User: The target is a eukaryotic CENP-V/GFA domain-containing protein: MEGLVTHKGGCHCGRVRWEVDAPASVVVLECNCSNCAMRRSTSFIVPEARFRLQPGSEEWLSLYTFGTHQAKHLFCKVCGICSYYKPRSIPDGVSVTVHCVDPGTLRDVQVKCFDGKNWEASLAASDISKLSKEEN

The starting design is an antibody Fv: VH: QVQLVQSGAEVKKPGSSVKVSCKASGGTFRYTDIHWVRQAPGQGLEYLGYIYPLVSHTNYNEKFKGRVTITADKSTSTAYMELSSLRSEDTAVYYCARLGTGPGDYGLYYWGQGTMVTVSS VL: DVVMTQSPLSLPVTLGQPASISCRSSQSLLYDDGNTYLYWFQQRPGQSPRRLIYKVSNRSSGVPDRFSGSGSGTDFTLKISRVEAEDVGVYYCMQGLQLPLTFGQGTKLEIK

Computed backbone of the complex, before any changes:
Amino acid sequence: MEGLVTHKGGCHCGRVRWEVDAPASVVVLECNCSNCAMRRSTSFIVPEARFRLQPGSEEWLSLYTFGTHQAKHLFCKVCGICSYYKPRSIPDGVSVTVHCVDPGTLRDVQVKCFDGKNWEASLAASDISKLSKEEN
Amino acid sequence: QVQLVQSGAEVKKPGSSVKVSCKASGGTFRYTDIHWVRQAPGQGLEYLGYIYPLVSHTNYNEKFKGRVTITADKSTSTAYMELSSLRSEDTAVYYCARLGTGPGDYGLYYWGQGTMVTVSS
Amino acid sequence: DVVMTQSPLSLPVTLGQPASISCRSSQSLLYDDGNTYLYWFQQRPGQSPRRLIYKVSNRSSGVPDRFSGSGSGTDFTLKISRVEAEDVGVYYCMQGLQLPLTFGQGTKLEIK
């Protein structure tokens, strides 16, 4: 895929591992929703097709959901790291925790903040939904 | 395009079990909830529960907890709903459904064709 | 569980005339994200439900603009500005705020 780099990453203990195809320079989101704020979630969004969980990693994932239960917060059962999650407002995307990417493939990180109380409006106004499309 | 294709109609005796399948195509099966809803003849819609296939996480309507089991087979992109200890009031069309994929689109948008389950002696 | 109550349960309408269906929830459907999780479905005879409206007022793809949704909090309305023959069926509201998902009793729309 043109302009994409394969980034590897996972949780701290290595039980959850994945690969993701994304640019070397990514836009990360800091969401102020209650769960994201508490764990200081900073992630970039990719299409689901660009994210590949290493086989066997799923047995080490613990799922947390709340409210509407649409967001899927996935933590390593052993070390507690949420190295990726399924975002509520972008159902065809995967949110990858930027700090969980192995060193060596990311070049630049640009941070943007979102208002969780106006998620859809903030997303539309900021063009962030384009960042999860195959053309970023 | 997302499609949900369900197994065929079944006739069951009281006290037995039924297992309805829902094969999904299009989209990413293991990252998407599969919801189950039923409709008795001439009646409204009643929610049974869902599965998140990646980790086989389920959530059941308490009304059916203990009788309903929802499972998924990621290799075949197929979800299953099993209802045990069947009674005549379980006679219904059983639907699987998935959420929409557009921004802010969270309702049950994609529906299977339905599976009629008839419980009679 | 959140109780959803529809009225009327039976709605005979003359072709070309407007129709209105009310739905009331036992608690507010407004979530902390500023969204209200109220949905409308149409079920034509012999068919699976079809989602018409998501989050109170947003039409699903392919739904004609004669369908509109409105409301807030606990009180919601589906309107059809001019009823056509293909609109015959049963209409359900649904709340998506809490599990279990719950539906109204249904409103049967008929051409008289």
């Amino acid at each position: 895929m043109e302009g994409l780099v394969t980034h590897k990453g996972g949780c701290h203990c290595g039980r959850v591992r994945w690969e993701v195809d994304a640019p070397a320079s990514v836009v990360v989101l800091e969401c102020n929703c209650s769960n994201c704020a508490m764990r200081r979630s900073t992630s970039f969004i990719v299409p689901e097709a660009r994210f590949r969980l290493q086989p066997g990693s799923e047995e080490w994932l613990s799922l947390y959901t709340f409210g509407t239960h649409q967001a899927k917060h996935l933590f390593c059962k052993v070390c507690g790291i949420c190295s990726y999650y399924k975002p509520r407002s972008i159902p065809d995307g995967v949110s990858v925790t930027v700090h969980c990417v192995d060193p060596g493939t990311l070049r630049d990180v640009q941070v943007k903040c979102f208002d969780g109380k106006n998620w859809e409006a903030s997303l539309a106004a900021s063009d962030i939904s384009k960042l999860s499309k195959e053309e970023n | 395009q997302v499609q949900l294709v369900q197994s065929g109609a079944e006739v069951k005796k009281p006290g037995s079990s039924v297992k309805v399948s829902c094969k999904a195509s299009g989209g990413t099966f293991r990252y998407t909830d599969i919801h189950w809803v039923r409709q008795a003849p001439g009646q409204g819609l009643e929610y049974l529960g869902y599965i998140y296939p990646l980790v086989s996480h389920t959530n059941y309507n308490e009304k059916f907890k203990g009788r309903v089991t929802i499972t998924a087979d990621k290799s075949t992109s197929t979800a299953y709903m099993e209802l045990s200890s069947l009674r005549s009031e379980d006679t219904a069309v059983y639907y699987c459904a998935r959420l929409g994929t557009g921004p802010g689109d969270y309702g049950l948008y994609y529906w299977g064709q339905g599976t009629m389950v008839t419980v009679s002696s | 569980d959140v109780v959803m109550t529809q009225s009327p349960l039976s709605l005979p309408v003359t072709l070309g005339q407007p129709a209105s269906i009310s739905c009331r929830s036992s608690q507010s459907l407004l979530y902390d994200d500023g969204n209200t999780y109220l949905y409308w479905f149409q079920q034509r005879p012999g068919q699976s439900p079809r989602r018409l409206i998501y989050k109170v007022s947003n039409r699903s793809s392919g739904v004609p603009d004669r369908f509109s949704g409105s409301g807030s909090g606990t009180d919601f309305t589906l309107k059809i500005s001019r009823v056509e023959a293909e609109d015959v069926g049963v209409y359900y509201c649904m709340q998506g705020l809490q599990l279990p998902l719950t539906f109204g009793q249904g409103t049967k729309l008929e051409i008289k």

How does it sit on the target?

Expert: All structures and binding changes here are computed, and none is checked by experiment. Numbering is sequential along each chain, with binder residues marked VH or VL.

VH Y52, L54, V55 and H57 cover a patch around target L63, K72 and L74. VH Y106 lies against the target's loops, as do VL Y31, Y37 and L99. Salt bridges include VH D33 to target K72, VL D33 to target R88, and VL K55 to target E120.

User: The first step is VH Y106→T. This CDR-H3 tyrosine touches target Q70, R88, S89 and P91, hydrogen-bonding to the backbone of R88 and S89. What happens?

Expert: The mutation is predicted to stabilize the complex, giving a new running best. Threonine rests on target T68 and Q70. VH P103 now reaches target S89 and W119, and VH G104 forms a backbone hydrogen bond with target R88, although VH K74 loses its salt bridge to target E58. Removing the bulky ring probably lets the rest of the loop settle closer.

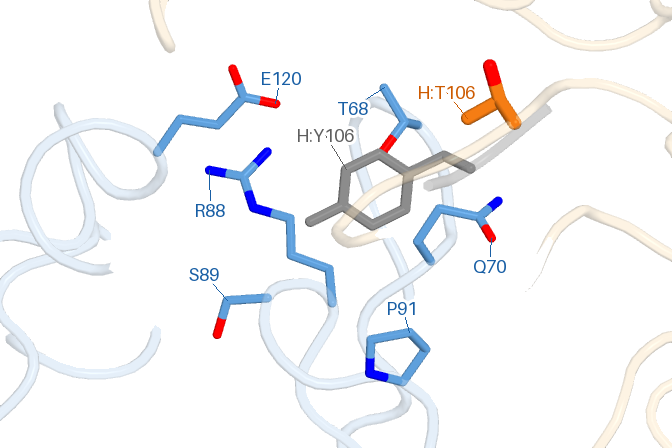
VH Y106→T beside target T68, Q70, R88, S89 and P91, with the old side chain gray, the new one orange and target residues blue. Here and below, any dashes link polar atoms that lie close in one sampled model; the text follows the consensus of the predictions, so the two can differ.

User: What about VH H57→Y/G102→Y? The histidine leans on target L63, and the glycine grazes target P91.

Expert: The pair is computed to be favorable and is carried forward. Each tyrosine keeps its predecessor's contact, while VH P103 gains target P91 and VL D33 sits less snugly against target R88. A larger ring may cover the hydrophobic target L63 better, but neither mutation can be credited alone.

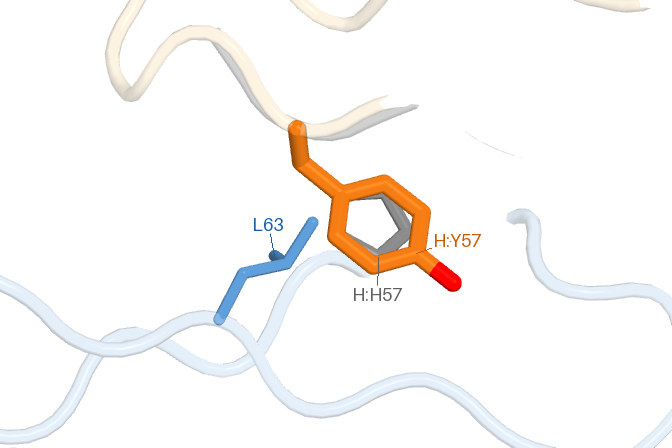
VH H57→Y beside target L63.

User: And VH D105→H with VL Y31→E? The aspartate only brushes target Q70, while the tyrosine covers target G67 and T68.

Expert: This step is predicted to destabilize the complex greatly, so it is dropped. Histidine finds no lasting partner, and glutamate scarcely reaches target G67. The binder shifts, gaining contacts elsewhere but pulling VH P103 off target S89, P91 and W119. Either the lost aromatic surface or a disturbed CDR-H3 could be responsible.

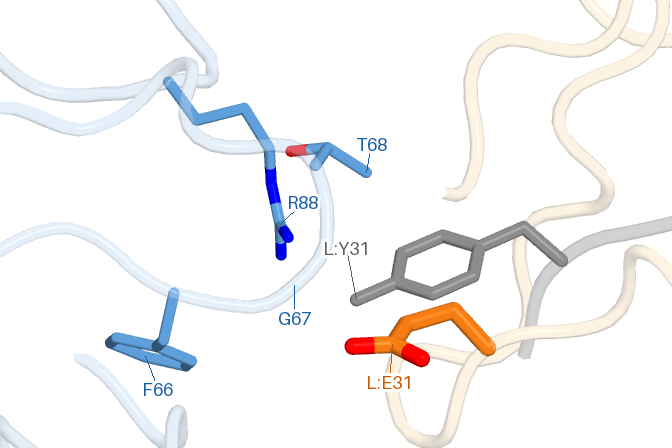
VL Y31→E beside target F66, G67, T68 and R88.

User: VH Y52, in CDR-H2, sits on target L63 and K72. What does VH Y52→W do?

Expert: Predicted stability is about unchanged, and the running best keeps tyrosine. Tryptophan holds the same contacts and extends to target L74 and K86. There seems to be room for a bigger ring, but no reward for it.

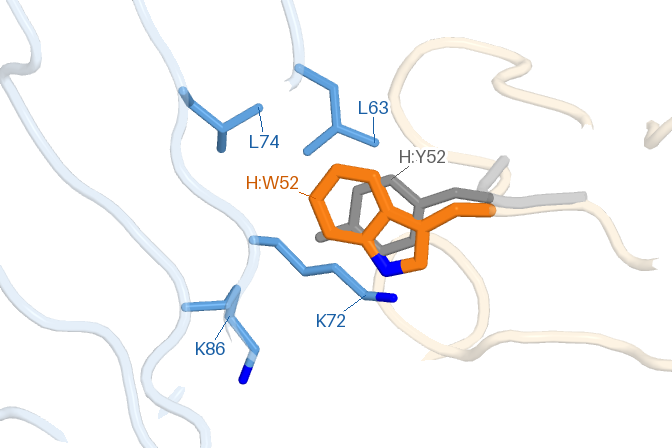
VH Y52→W beside target L63, K72, L74 and K86.

User: How about VH T28→S/Y52→F? The CDR-H1 threonine now only skims target E48, and the tyrosine still meets target L63 and K72.

Expert: Together they are predicted to stabilize the complex, and both join the running best. Serine hydrogen-bonds to target E48, and phenylalanine preserves the ring's contacts. VH Y31 also settles against target E48 and hydrogen-bonds to target Y84. The hydroxyl at VH 52 looks dispensable, though the gain could come from either mutation.

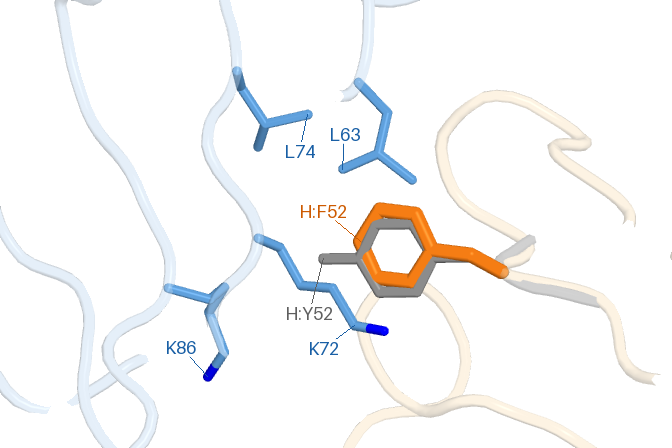
VH Y52→F beside target L63, K72, L74 and K86.

User: What if VH F52→L replaces that ring on target L63 and K72?

Expert: That is computed to be unfavorable, so phenylalanine stays. Leucine touches the same residues, but nearby VH L54 loses target E58. A flat ring probably fills this site and supports the loop better than a branched chain does.

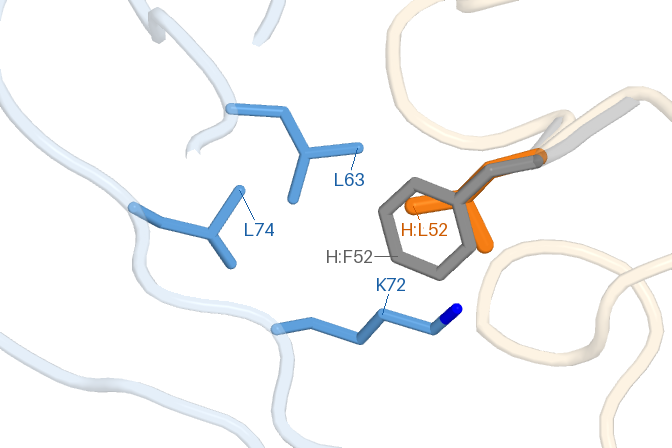
VH F52→L beside target L63, K72 and L74.

User: And VH F52→P, starting from those same contacts?

Expert: Proline is predicted to destabilize the complex severely and is not kept. It retains target L63, which VH V55 now also touches, but loses target K72. It is probably too short to lie along the lysine's hydrocarbon stem, and may also strain the backbone.

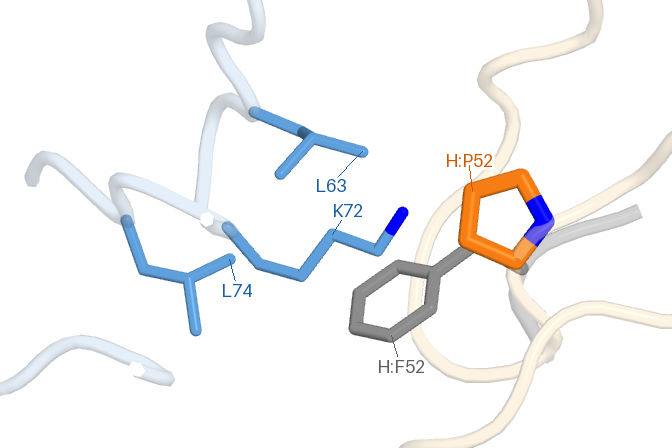
VH F52→P beside target L63, K72 and L74.

User: In CDR-H3, VH P103 contacts target S89, W119 and L123, and VH T106 contacts target T68 and Q70. How does VH P103→L/T106→E fare?

Expert: The step is computed to be unfavorable, and the running best stands. Leucine loses target W119. Glutamate loses target T68 and lies near target E120, and the backbone bond from VH G104 to target R88 disappears. Repulsion between the acids and a floppier loop are both plausible causes.

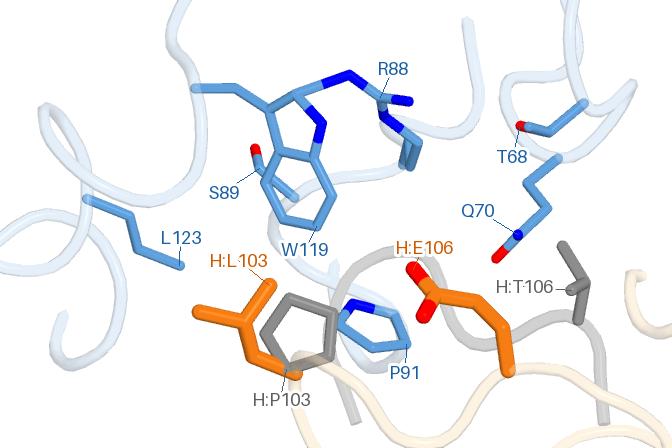
VH P103→L/T106→E beside target T68, Q70, R88, S89, W119 and L123.

User: What about VH L54→D/G104→F? The leucine rests against target E58 and L74, and the glycine makes that backbone bond to target R88.

Expert: Both are left behind, as the pair is computed to be strongly unfavorable. Aspartate gives up leucine's contacts and hydrogen-bonds to target Y84, which VH Y31 lets go. Phenylalanine meets target W119 and E120, but the backbone bond is gone. The cost may come from placing a charge on a hydrophobic patch beside target E58, from losing glycine's backbone freedom, or both.

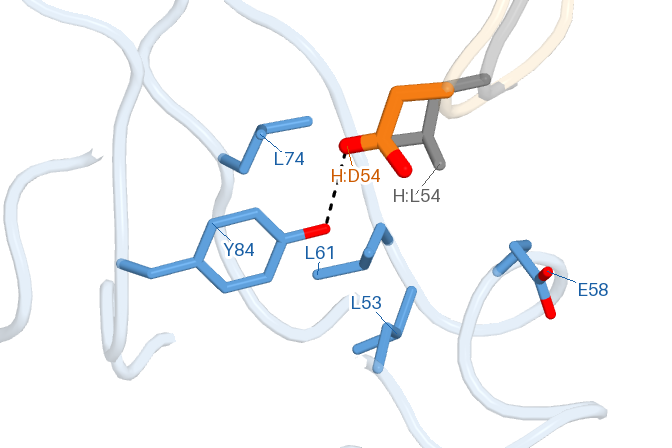
VH L54→D beside target L53, E58, L61, L74 and Y84.

User: VH F52→A/D105→K changes the ring on target L63 and K72 and the aspartate near target Q70. What is the result?

Expert: It is predicted to destabilize the complex greatly and is discarded. No reliable binding arrangement emerges, so contacts cannot explain it. Removing the ring and reversing a loop charge could each contribute.

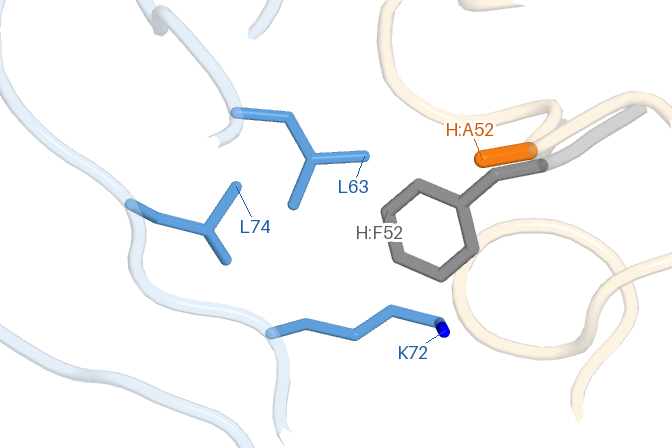
VH F52→A with target L63, K72 and L74.

User: And VH P103→Y with VL L97→E? The proline touches target S89, W119 and L123, while the CDR-L3 leucine just brushes target G67 and T68.

Expert: This combination is computed to be unfavorable, so neither is kept. Tyrosine retains proline's partners and adds target E120, glutamate grazes only target G67, and VL D33 closes against target R88. These contacts do not explain the decline, though lost proline rigidity or a poorly paired charge might.

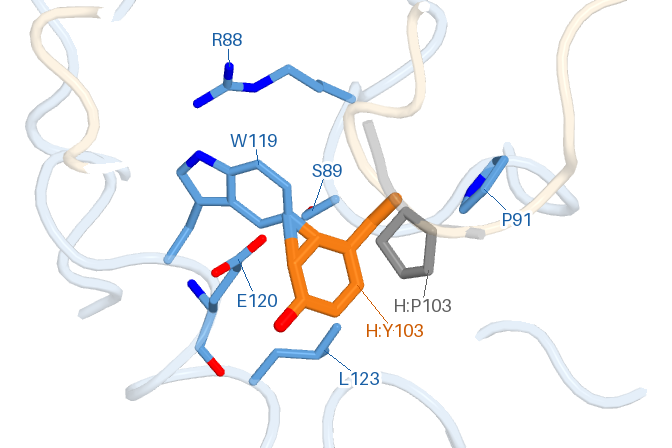
VH P103→Y beside target S89, W119, E120 and L123.

User: What of VH D105→S with VL L99→T? The aspartate skims target Q70, and the leucine lies on target H69.

Expert: They are predicted to destabilize the complex and are set aside. Serine hydrogen-bonds to target E135, while threonine has no persistent contact. VH P103 trades target S89 for I90 and S132, VH G104 loses its backbone bond, and VH T106 leaves target T68. Both the rearranged loop and the uncovered target H69 may matter.

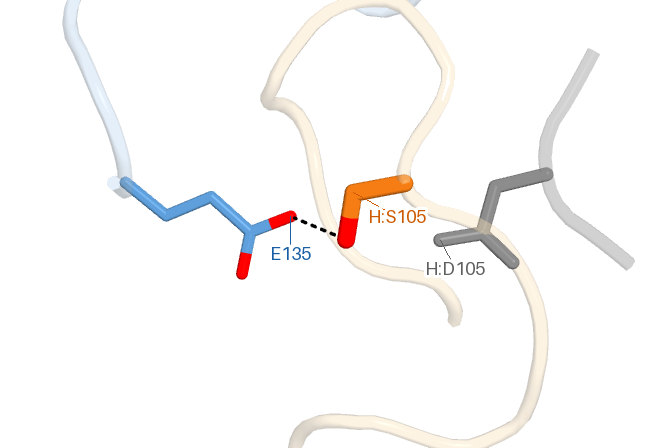
VH D105→S beside target E135, with the old binder overlaid on the new pose.

User: How does VL L97→Q do, given the leucine's faint contact with target G67 and T68?

Expert: It is computed to be roughly neutral, and leucine remains. Glutamine touches the same residues just as lightly, suggesting that this side chain contributes little.

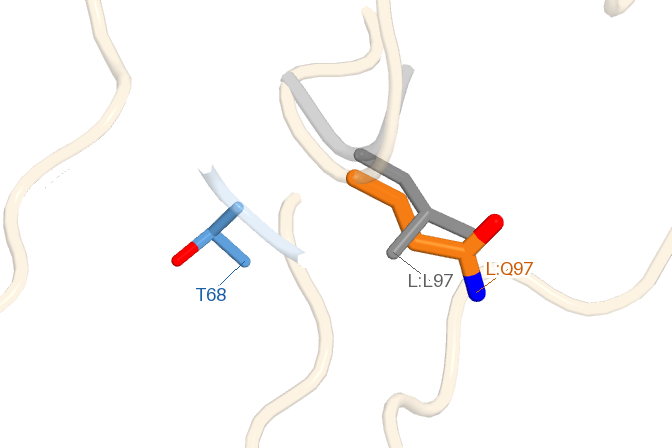
VL L97→Q beside target T68.

User: And VH D105→A alone, where the aspartate hardly reaches target Q70?

Expert: The mutation is computed to be unfavorable and is not adopted. Alanine makes no consistent contact, VH P103 loses target S89 and L123, and VH G104 loses its bond to target R88. The aspartate probably helps shape CDR-H3, which fits the predicted losses in the paired steps that put histidine, lysine or serine there.

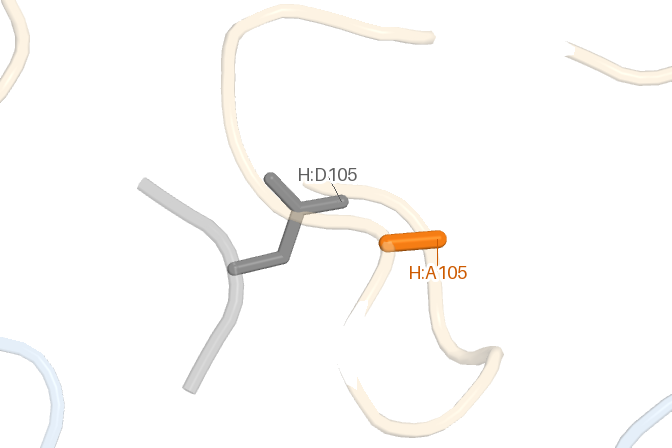
VH D105→A, with the old binder overlaid on the new pose and no target residue near enough to draw.

User: Which design is best overall?

Expert: The one carrying VH T28→S/Y52→F/H57→Y/G102→Y/Y106→T, with VL unchanged. Its interface is confidently modelled, and the complex is predicted to be far more stable than at the start.

Its sequence is: VH: QVQLVQSGAEVKKPGSSVKVSCKASGGSFRYTDIHWVRQAPGQGLEYLGYIFPLVSYTNYNEKFKGRVTITADKSTSTAYMELSSLRSEDTAVYYCARLGTYPGDTGLYYWGQGTMVTVSS VL: DVVMTQSPLSLPVTLGQPASISCRSSQSLLYDDGNTYLYWFQQRPGQSPRRLIYKVSNRSSGVPDRFSGSGSGTDFTLKISRVEAEDVGVYYCMQGLQLPLTFGQGTKLEIK

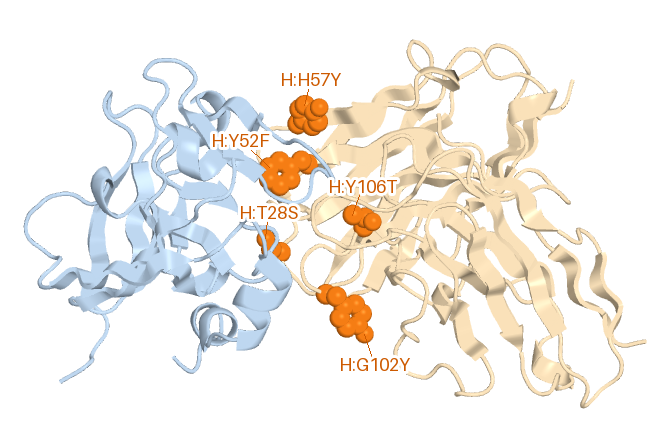
The whole final complex, with the target pale blue, the binder pale orange and side chains that differ from the start as orange spheres.

User: What does this target want from a binder?

Expert: On the strands around target L63, K72 and L74, the predictions favor an aromatic ring at VH 52, accompanied in the best design by VH L54 and Y57. Nearby, VH S28 and Y31 supply hydrogen bonds to target E48 and Y84.

In CDR-H3, they favor compact threonine over tyrosine at VH 106, and aspartate at VH 105 despite its scant contact. Rigid VH P103 against target W119 and VH G104 bonded to the backbone of target R88 also look worth keeping, as do VL Y31 and L99 along target G67 to H69, though that evidence comes from paired mutations. Salt bridges from VH D33, VL D33 and VL K55 meet target K72, R88 and E120.

The predictions argue against nonaromatic residues at VH 52 and, less directly, against new acids at VH 54, VH 106 or VL 31. They also disfavor changes that add contacts while displacing CDR-H3.